Tuning a nanobody against a bacterial DUF7668 domain-containing protein

The target, a DUF7668 domain-containing protein: MQRPSLDAAEADIIAFARAWVRFAAQHGLDEALGLIDRRDSDPPWSEAFVRAMSDDHFGDCQTCVITDPDAFSDLGVFAYRYNDDSGFAVDHDLAMNHQRSDFTAQFVFSKTPHGYAIYLEDIHVL

The starting nanobody: QVQLVESGGGSVQPGGSLRLSCVVSGYTSNNYFTGWFRQVPGKGLEWVSGIYVPNGKTYYADSVKGRFTISQDNAKNTVYLQMNSLKPEDTAMYYCAAVDPGHVLSFSDFYWGKGTQVTVSS

Co-folded model of the target and the binder:
């Protein structure tokens, strides 16, 4: 999965976030996390952590995972360019356990001299 | 105001055991998720274990499964982490955390204790 170039359009930033969510659904969250960057200040993302913290929302589902966003026609995806042109935030609504959920993944795309650094900033309820 | 106070940290040899305690105060009901995280200085935070207080369901990171046990005593508003077969890589500051059920993946909404140090060395 290729990262967007620094001259990429907003649509390409959004397309990467969607492709990442699809990859997470197909290959699992832990493999998907290996395709992006991690900061020490980030939440301790792992498939085990996300599953444990989301289990009660889905009625004792030990196999609950991010669902392929292409199975849903109306999941919201929004990109927000930072005013200082340092990058983008992207909010991508999540389907989980083969159903719509209240969770939204938030990504940060930060420009560096070598391309975008990409972080999973949060998963939150809207 | 929700407050969490950890205790039970200390130094042990590899293969040893420790029991951490976390007293949770300030909730008006037992409807919250609580658990343990750990951090080695200069490294990112790692999730260790959690328990959903209302039904007692427990969860573990793969790195501690089979060695650590989370449990609760609701009469005392206390959550425990029994740590057995300790390894040097378990050396960290251990933090208790709690969160409302509607905010369980909103990491900035967690309540945190000040931490208790666990050191595993020969």
């Amino acid at each position: 999965m290729q990262r967007p170039s620094l001259d990429a359009a907003e649509a390409d930033i959004i397309a990467f976030a969607r492709a990442w969510v699809r990859f997470a659904a197909q290959h699992g969250l832990d493999e998907a996390l290996g395709l992006i960057d991690r900061r020490d200040s980030d939440p301790p993302w792992s498939e085990a952590f996300v599953r444990a913290m989301s289990d009660d929302h889905f009625g004792d589902c030990q196999t609950c995972v991010i669902t392929d966003p292409d199975a849903f026609s109306d999941l919201g995806v929004f990109a927000y360019r930072y005013n200082d042109d340092s990058g983008f935030a992207v909010d991508h609504d999540l389907a989980m356990n083969h159903q719509r959920s209240d969770f939204t993944a938030q990504f940060v795309f930060s420009k560096t001299p070598h391309g975008y650094a990409i972080y999973l900033e949060d998963i939150h309820v809207l | 105001q929700v407050q969490l106070v950890e205790s039970g940290g200390g130094s042990v040899q590899p293969g040893g055991s420790l029991r951490l305690s976390c007293v949770v105060s300030g909730y008006t009901s037992n409807n919250y998720f609580t658990g343990w995280f750990r951090q080695v200085p200069g490294k990112g935070l790692e999730w260790v274990s959690g328990i959903y207080v209302p039904n007692g369901k427990t969860y573990y990171a793969d790195s501690v499964k089979g060695r650590f046990t989370i449990s609760q005593d609701n009469a005392k508003n206390t959550v425990y982490l029994q740590m057995n077969s300790l390894k040097p890589e378990d050396t960290a500051m251990y933090y208790c955390a709690a969160v409302d059920p509607g905010h369980v993946l909103s990491f900035s909404d967690f309540y945190w204790g000040k931490g208790t140090q666990v050191t595993v060395s020969s």

The target site has a helical face, with hydrophobic A48, F49, A52 and M53 beside acidic D55 and D56. Loops add P43, P44, D60 and F103, and a strand runs from acidic E121 and D122 to V125. Residues are numbered sequentially along each chain, not by an antibody scheme. All structures and binding effects here are computed, and only experiments could confirm them. Each step modifies the running best, initially the starting nanobody.

Problem 1. Binder F33 in CDR1 and V104 in CDR3 both rest against target M53. What does F33->Y/V104->T do?

Solution. The pair is predicted to be harmless but brings no gain, so it is not kept. Both residues still touch target M53, Y33 also reaches target D56, and T104 hydrogen-bonds to the M53 backbone. The added contacts may only repay the cost of taking hydroxyl groups out of water.

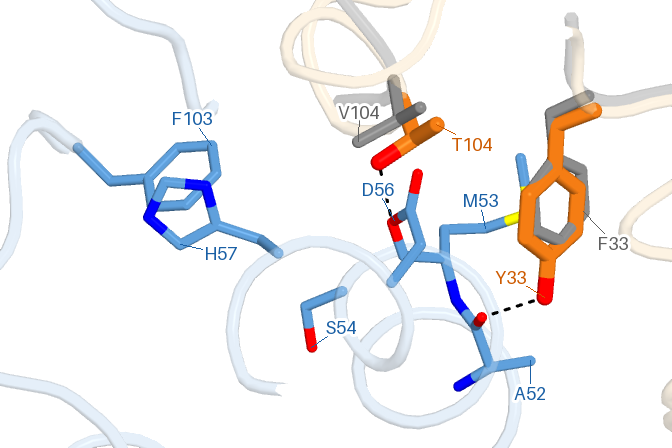
F33->Y and V104->T near target M53, D56 and F103, with old side chains gray, new ones orange and target residues blue. The close-ups each come from a single predicted structure, whose polar contacts are dashed; the discussion ignores those that don't recur across predictions.

Problem 2. Binder G102 in CDR3 only grazes target V125. How does G102->S fare?

Solution. Predicted affinity is about the same, and glycine stays. Serine makes equally little contact with target V125, so its small side chain probably has little to gain or disturb.

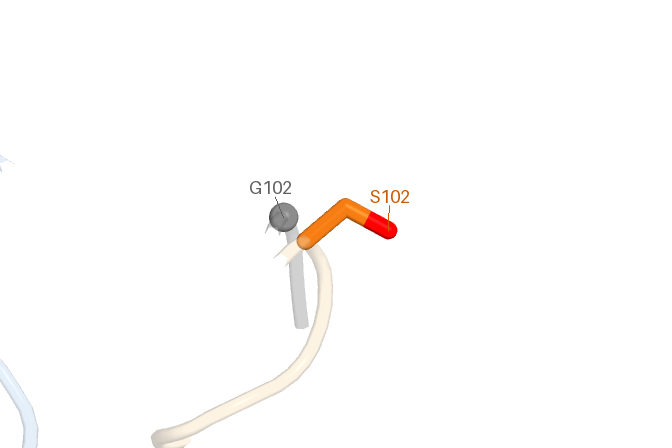
G102->S, with no target residue near enough to be drawn.

Problem 3. Binder Y59 in CDR2 lies against target A52 and D55 and hydrogen-bonds to D55. Binder F107 in CDR3 sits on target P43, P44 and F49. What follows from Y59->W/F107->A?

Solution. Predicted affinity is far lower, and the variant is dropped. It cannot be placed reliably on the target, so its contacts are unknown. Alanine removes a ring from a hydrophobic patch and tryptophan may crowd the helix, and either could be responsible.

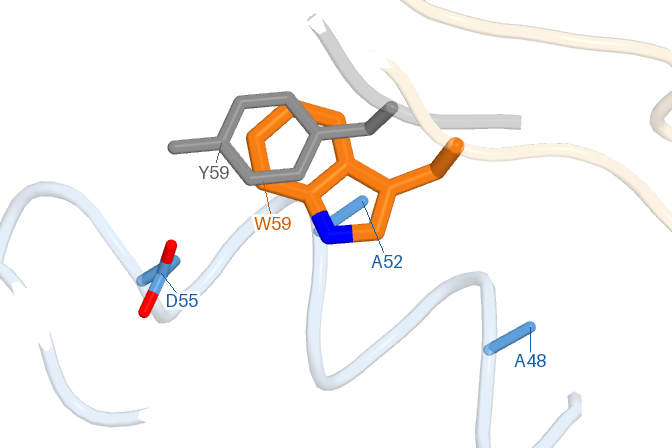
Y59->W beside target A48, A52 and D55.

Problem 4. Binder F110 in CDR3 leans on target M53. What is the effect of F110->V?

Solution. The substitution is predicted to weaken binding, so F110 stays. No dependable bound structure emerges. Valine is hydrophobic too, but it may be too short to reach the methionine or to support the CDR3 loop as the ring does.

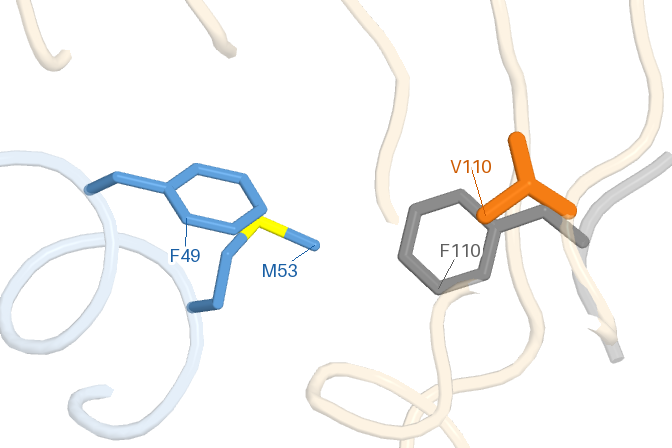
F110->V beside target F49 and M53.

Problem 5. In CDR2, binder Y52 touches target D56, and binder K57 forms salt bridges with target D55 and D60. Binder F110 meets target M53. How does Y52->L/K57->G/F110->L compare?

Solution. It is predicted to be very harmful and is discarded, with no trustworthy model of its contacts. Losing aromatic surface along with a positive charge beside acidic residues is a plausible cause, though the shares cannot be separated.

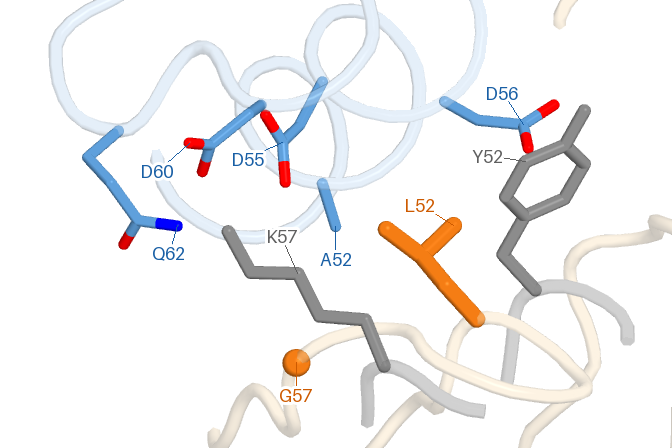
Y52->L and K57->G near target A52, D55, D56 and D60.

Problem 6. Binder F33 touches target M53, binder S106 in CDR3 shares a backbone hydrogen bond with target I123, and binder F107 covers target P43, P44 and F49. What does F33->L/S106->D/F107->Y do?

Solution. Predicted affinity is much lower, and the running best stands. The bound arrangement is uncertain. Aspartate might be repelled by target D122, while the other substitutions could upset hydrophobic packing.

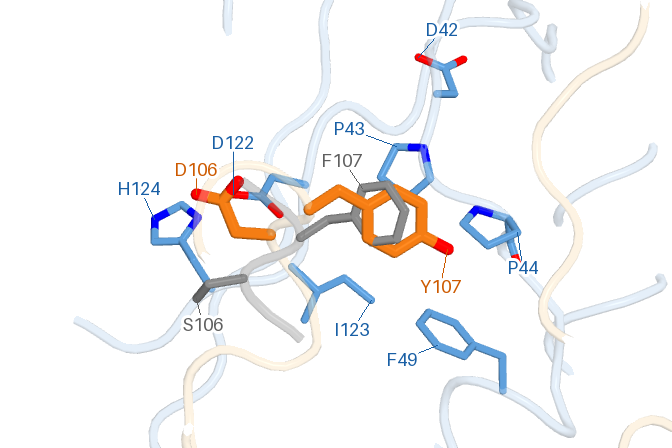
S106->D and F107->Y, laid onto the earlier design's pose, near target P43, P44, F49, D122 and I123.

Problem 7. Binder N31 in CDR1 and S108 in CDR3 have no lasting contact with the target, while binder Y52 lies against target D56. What comes of N31->H/Y52->W/S108->R?

Solution. The combination is predicted to strengthen binding and becomes the running best. H31 hydrogen-bonds to target D56. W52 keeps the D56 contact and hydrogen-bonds to the backbone of target A52, and R108 forms salt bridges with target E121 and D122. Binder F110 also reaches target F49. Hydrogen-bond donors and a positive charge seem to suit this acidic surface, but no one substitution can claim the gain.

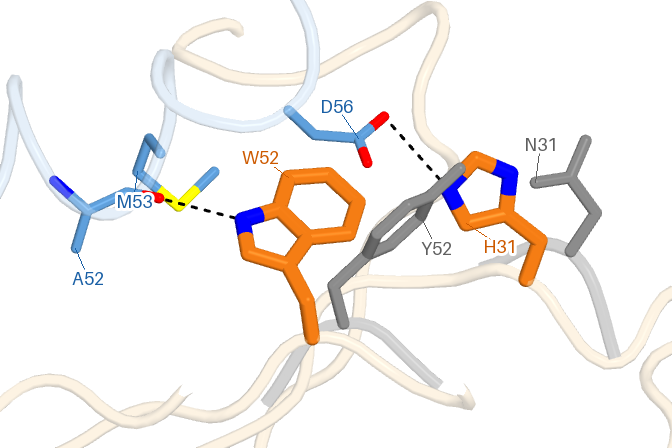
N31->H and Y52->W beside target A52, M53 and D56.

Problem 8. Binder Y59 contacts target A52 and D55, binder F107 covers target P43, P44 and F49, and binder F110 now touches target F49 and M53. How does Y59->H/F107->L/F110->L fare?

Solution. Predicted affinity is lower, so none is kept. H59 preserves the tyrosine's contacts, including the hydrogen bond, but L107 loses target F49 and L110 has no stable target contact. Binder K57 also loses its salt bridge with target D55. The leucines probably cover the hydrophobic face less well than the rings.

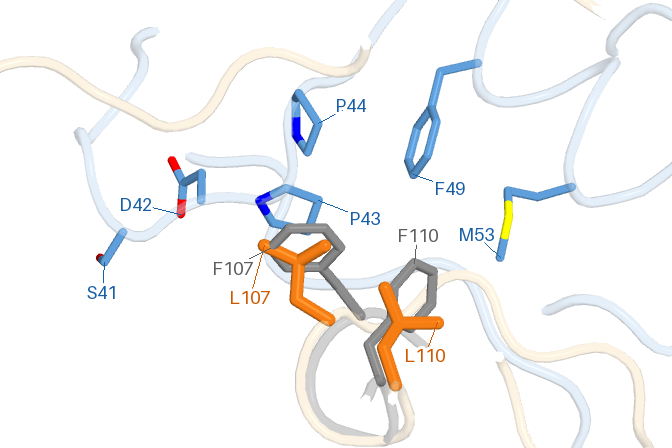
F107->L and F110->L near target P43, P44, F49 and M53.

Problem 9. Binder N30 in CDR1 has no consistent target partner, and binder V104 touches target M53 and F103. What is the effect of N30->S/V104->G?

Solution. Predicted affinity is higher, and both substitutions are carried forward. S30 still has no partner, and G104 merely brushes target V125. Nearby, binder L105 gives up target V50 and I123 but gains a backbone hydrogen bond with target V125, and binder S106 gains a hydrogen bond to target D122. Glycine may let CDR3 settle along the target strand, though a contribution from S30 cannot be excluded.

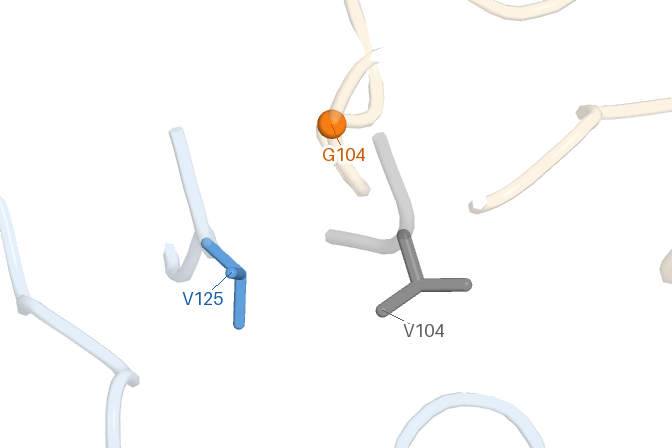
V104->G beside target V125, with the old binder laid onto the new pose.

Problem 10. Binder H31 hydrogen-bonds to target D56, binder F33 rests on target A52 and M53, and binder G104 skims target V125. What follows from H31->K/F33->L/G104->D?

Solution. The set is predicted to weaken binding greatly and is dropped. K31 makes a salt bridge with target D56, but L33 loses target A52, D104 hardly engages the target, and binder W52 slips off target M53. Poorer helix packing, or a charged and less flexible residue at 104, may outweigh the new salt bridge.

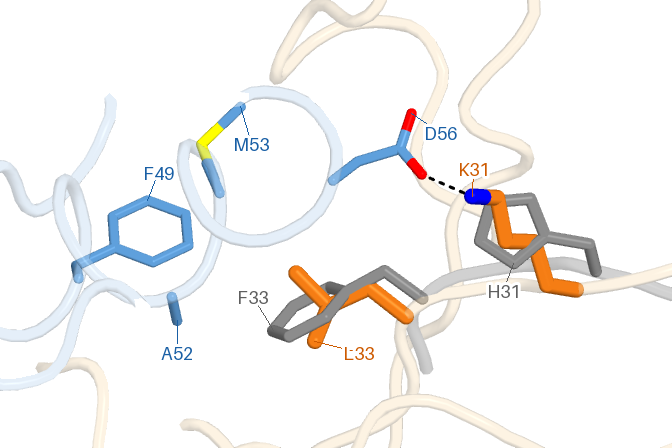
H31->K and F33->L near target F49, A52, M53 and D56.

Problem 11. Binder N55 in CDR2 lightly touches target D56, and binder F107 sits on target P43, P44 and F49. How does N55->V/F107->L compare?

Solution. The pair is predicted to be harmful, leaving the running best unchanged. V55 finds no steady partner, and L107 holds the prolines but misses target F49, as in step 8. The repetition suggests that the ring's reach matters, although the leucine again comes with another change.

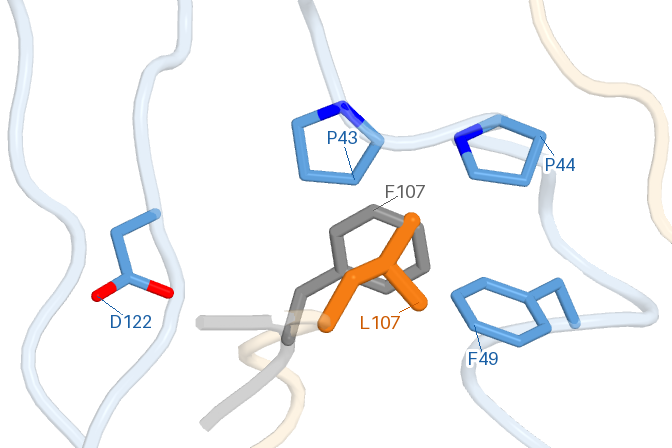
F107->L near target P43, P44, F49 and D122.

Problem 12. Binder Y59 hydrogen-bonds to target D55, and binder F107 spans target P43, P44 and F49. Binder R108 now hydrogen-bonds to target Q106 and forms a salt bridge with target D122. What does Y59->F/F107->L/R108->P do?

Solution. Predicted affinity is far lower, and the variant is set aside. F59 keeps its packing without the hydrogen bond, L107 again loses target F49, and P108 makes none of the arginine's contacts. Proline removes the charge and restricts the backbone, which may compound the loss at 107.

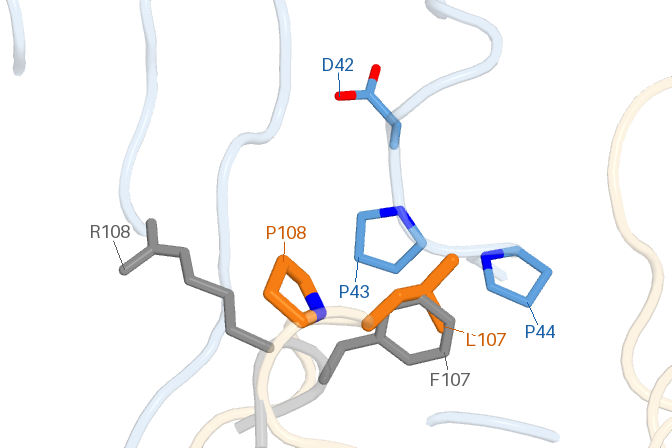
F107->L and R108->P near target D42, P43 and P44, with the old binder laid onto the new pose.

Problem 13. Binder D109 in CDR3 makes no persistent contact with the target. What comes of D109->N?

Solution. This substitution is predicted to be helpful and joins the running best. N109 only grazes target L126. Elsewhere, binder N55 gains a hydrogen bond to target D56, while binder K57 loses its salt bridge with target D60. These contacts do not clearly explain the gain. Removing a negative charge may ease repulsion from the acidic site.

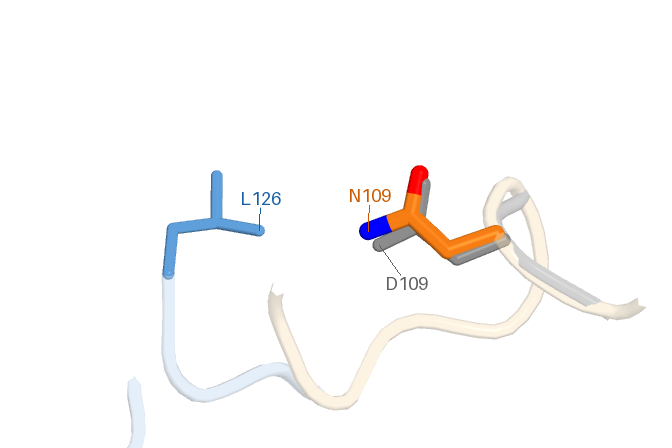
D109->N beside target L126.

Problem 14. Binder Y59 lies against target A52 and D55 and hydrogen-bonds to D55. How does Y59->F fare on its own?

Solution. Predicted affinity is essentially unchanged, and tyrosine stays. F59 keeps the packing and loses the hydrogen bond, which suggests that the hydroxyl adds little. It also points to the other substitutions as the likelier causes of the loss in step 12.

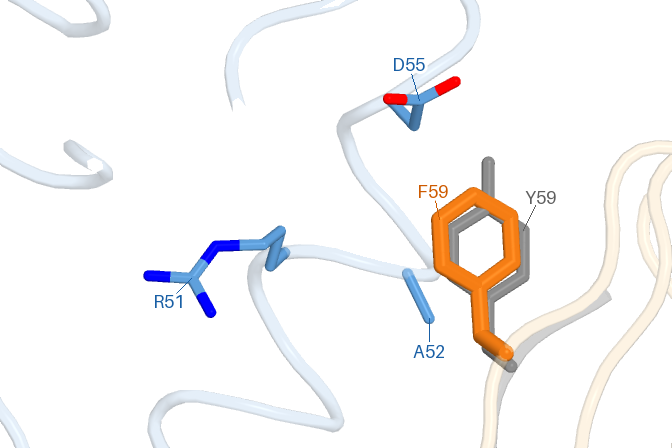
Y59->F beside target R51, A52 and D55.

Problem 15. Binder S106 hydrogen-bonds to target D122. What is the effect of S106->Y?

Solution. It is predicted to weaken binding sharply, so serine stays. Y106 lies against target H124 and L126 but loses the bond to D122, and binder L105 loses target F103. The bulky ring probably disturbs how CDR3 fits along the strand.

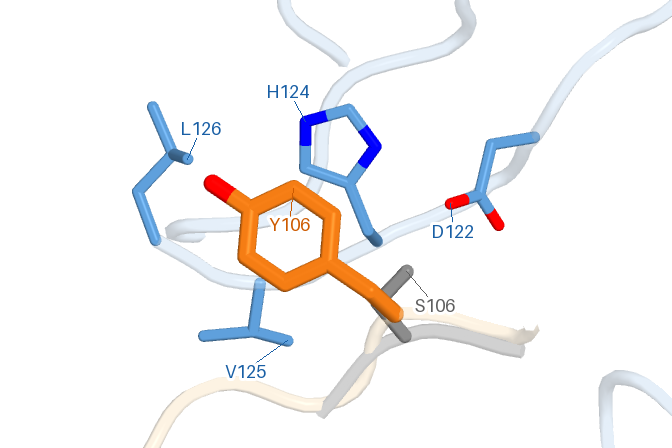
S106->Y near target D122, H124, V125 and L126.

The best design overall comes from step 13 and carries N30->S/N31->H/Y52->W/V104->G/S108->R/D109->N. Its predicted affinity is far higher than the starting nanobody's, and its interface is modelled with confidence.

Its sequence: QVQLVESGGGSVQPGGSLRLSCVVSGYTSSHYFTGWFRQVPGKGLEWVSGIWVPNGKTYYADSVKGRFTISQDNAKNTVYLQMNSLKPEDTAMYYCAAVDPGHGLSFRNFYWGKGTQVTVSS

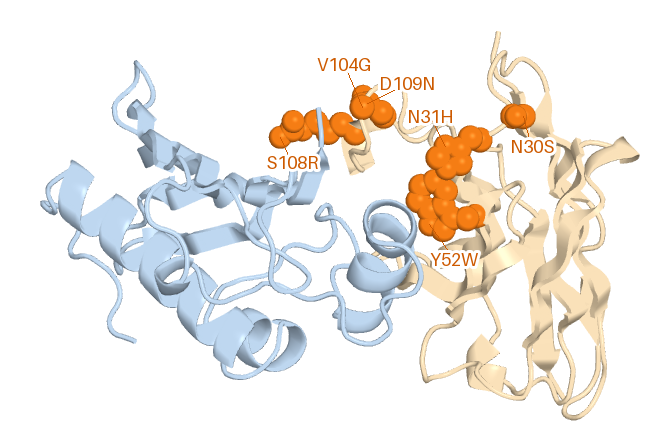
The whole final complex, with the target pale blue, the binder pale orange and side chains that differ from the start as orange spheres.

The predictions favor a binder that covers the target's hydrophobic face with aromatic rings. Binder F107 and framework F37 and W47 gather around target P44 and F49, while binder F33, W52 and F110, joined by L105, surround target M53. At binder position 59, tyrosine and phenylalanine serve about equally well.

Around that core, they favor hydrogen-bond donors and positive charge facing the target's acids: binder H31 and N55 at target D56, and binder S106 and R108 at target D122. CDR3 does best with glycine at 104, a small polar residue at 106 and neutral asparagine at 109.

The clearest things to avoid, each predicted from a single substitution, are valine at binder position 110, a bulky tyrosine at 106 and aspartate at 109. Combined substitutions also argue, less firmly, against shrinking the binder's rings at 33, 52 or 107, adding acids at 104 or 106, and putting proline at 108.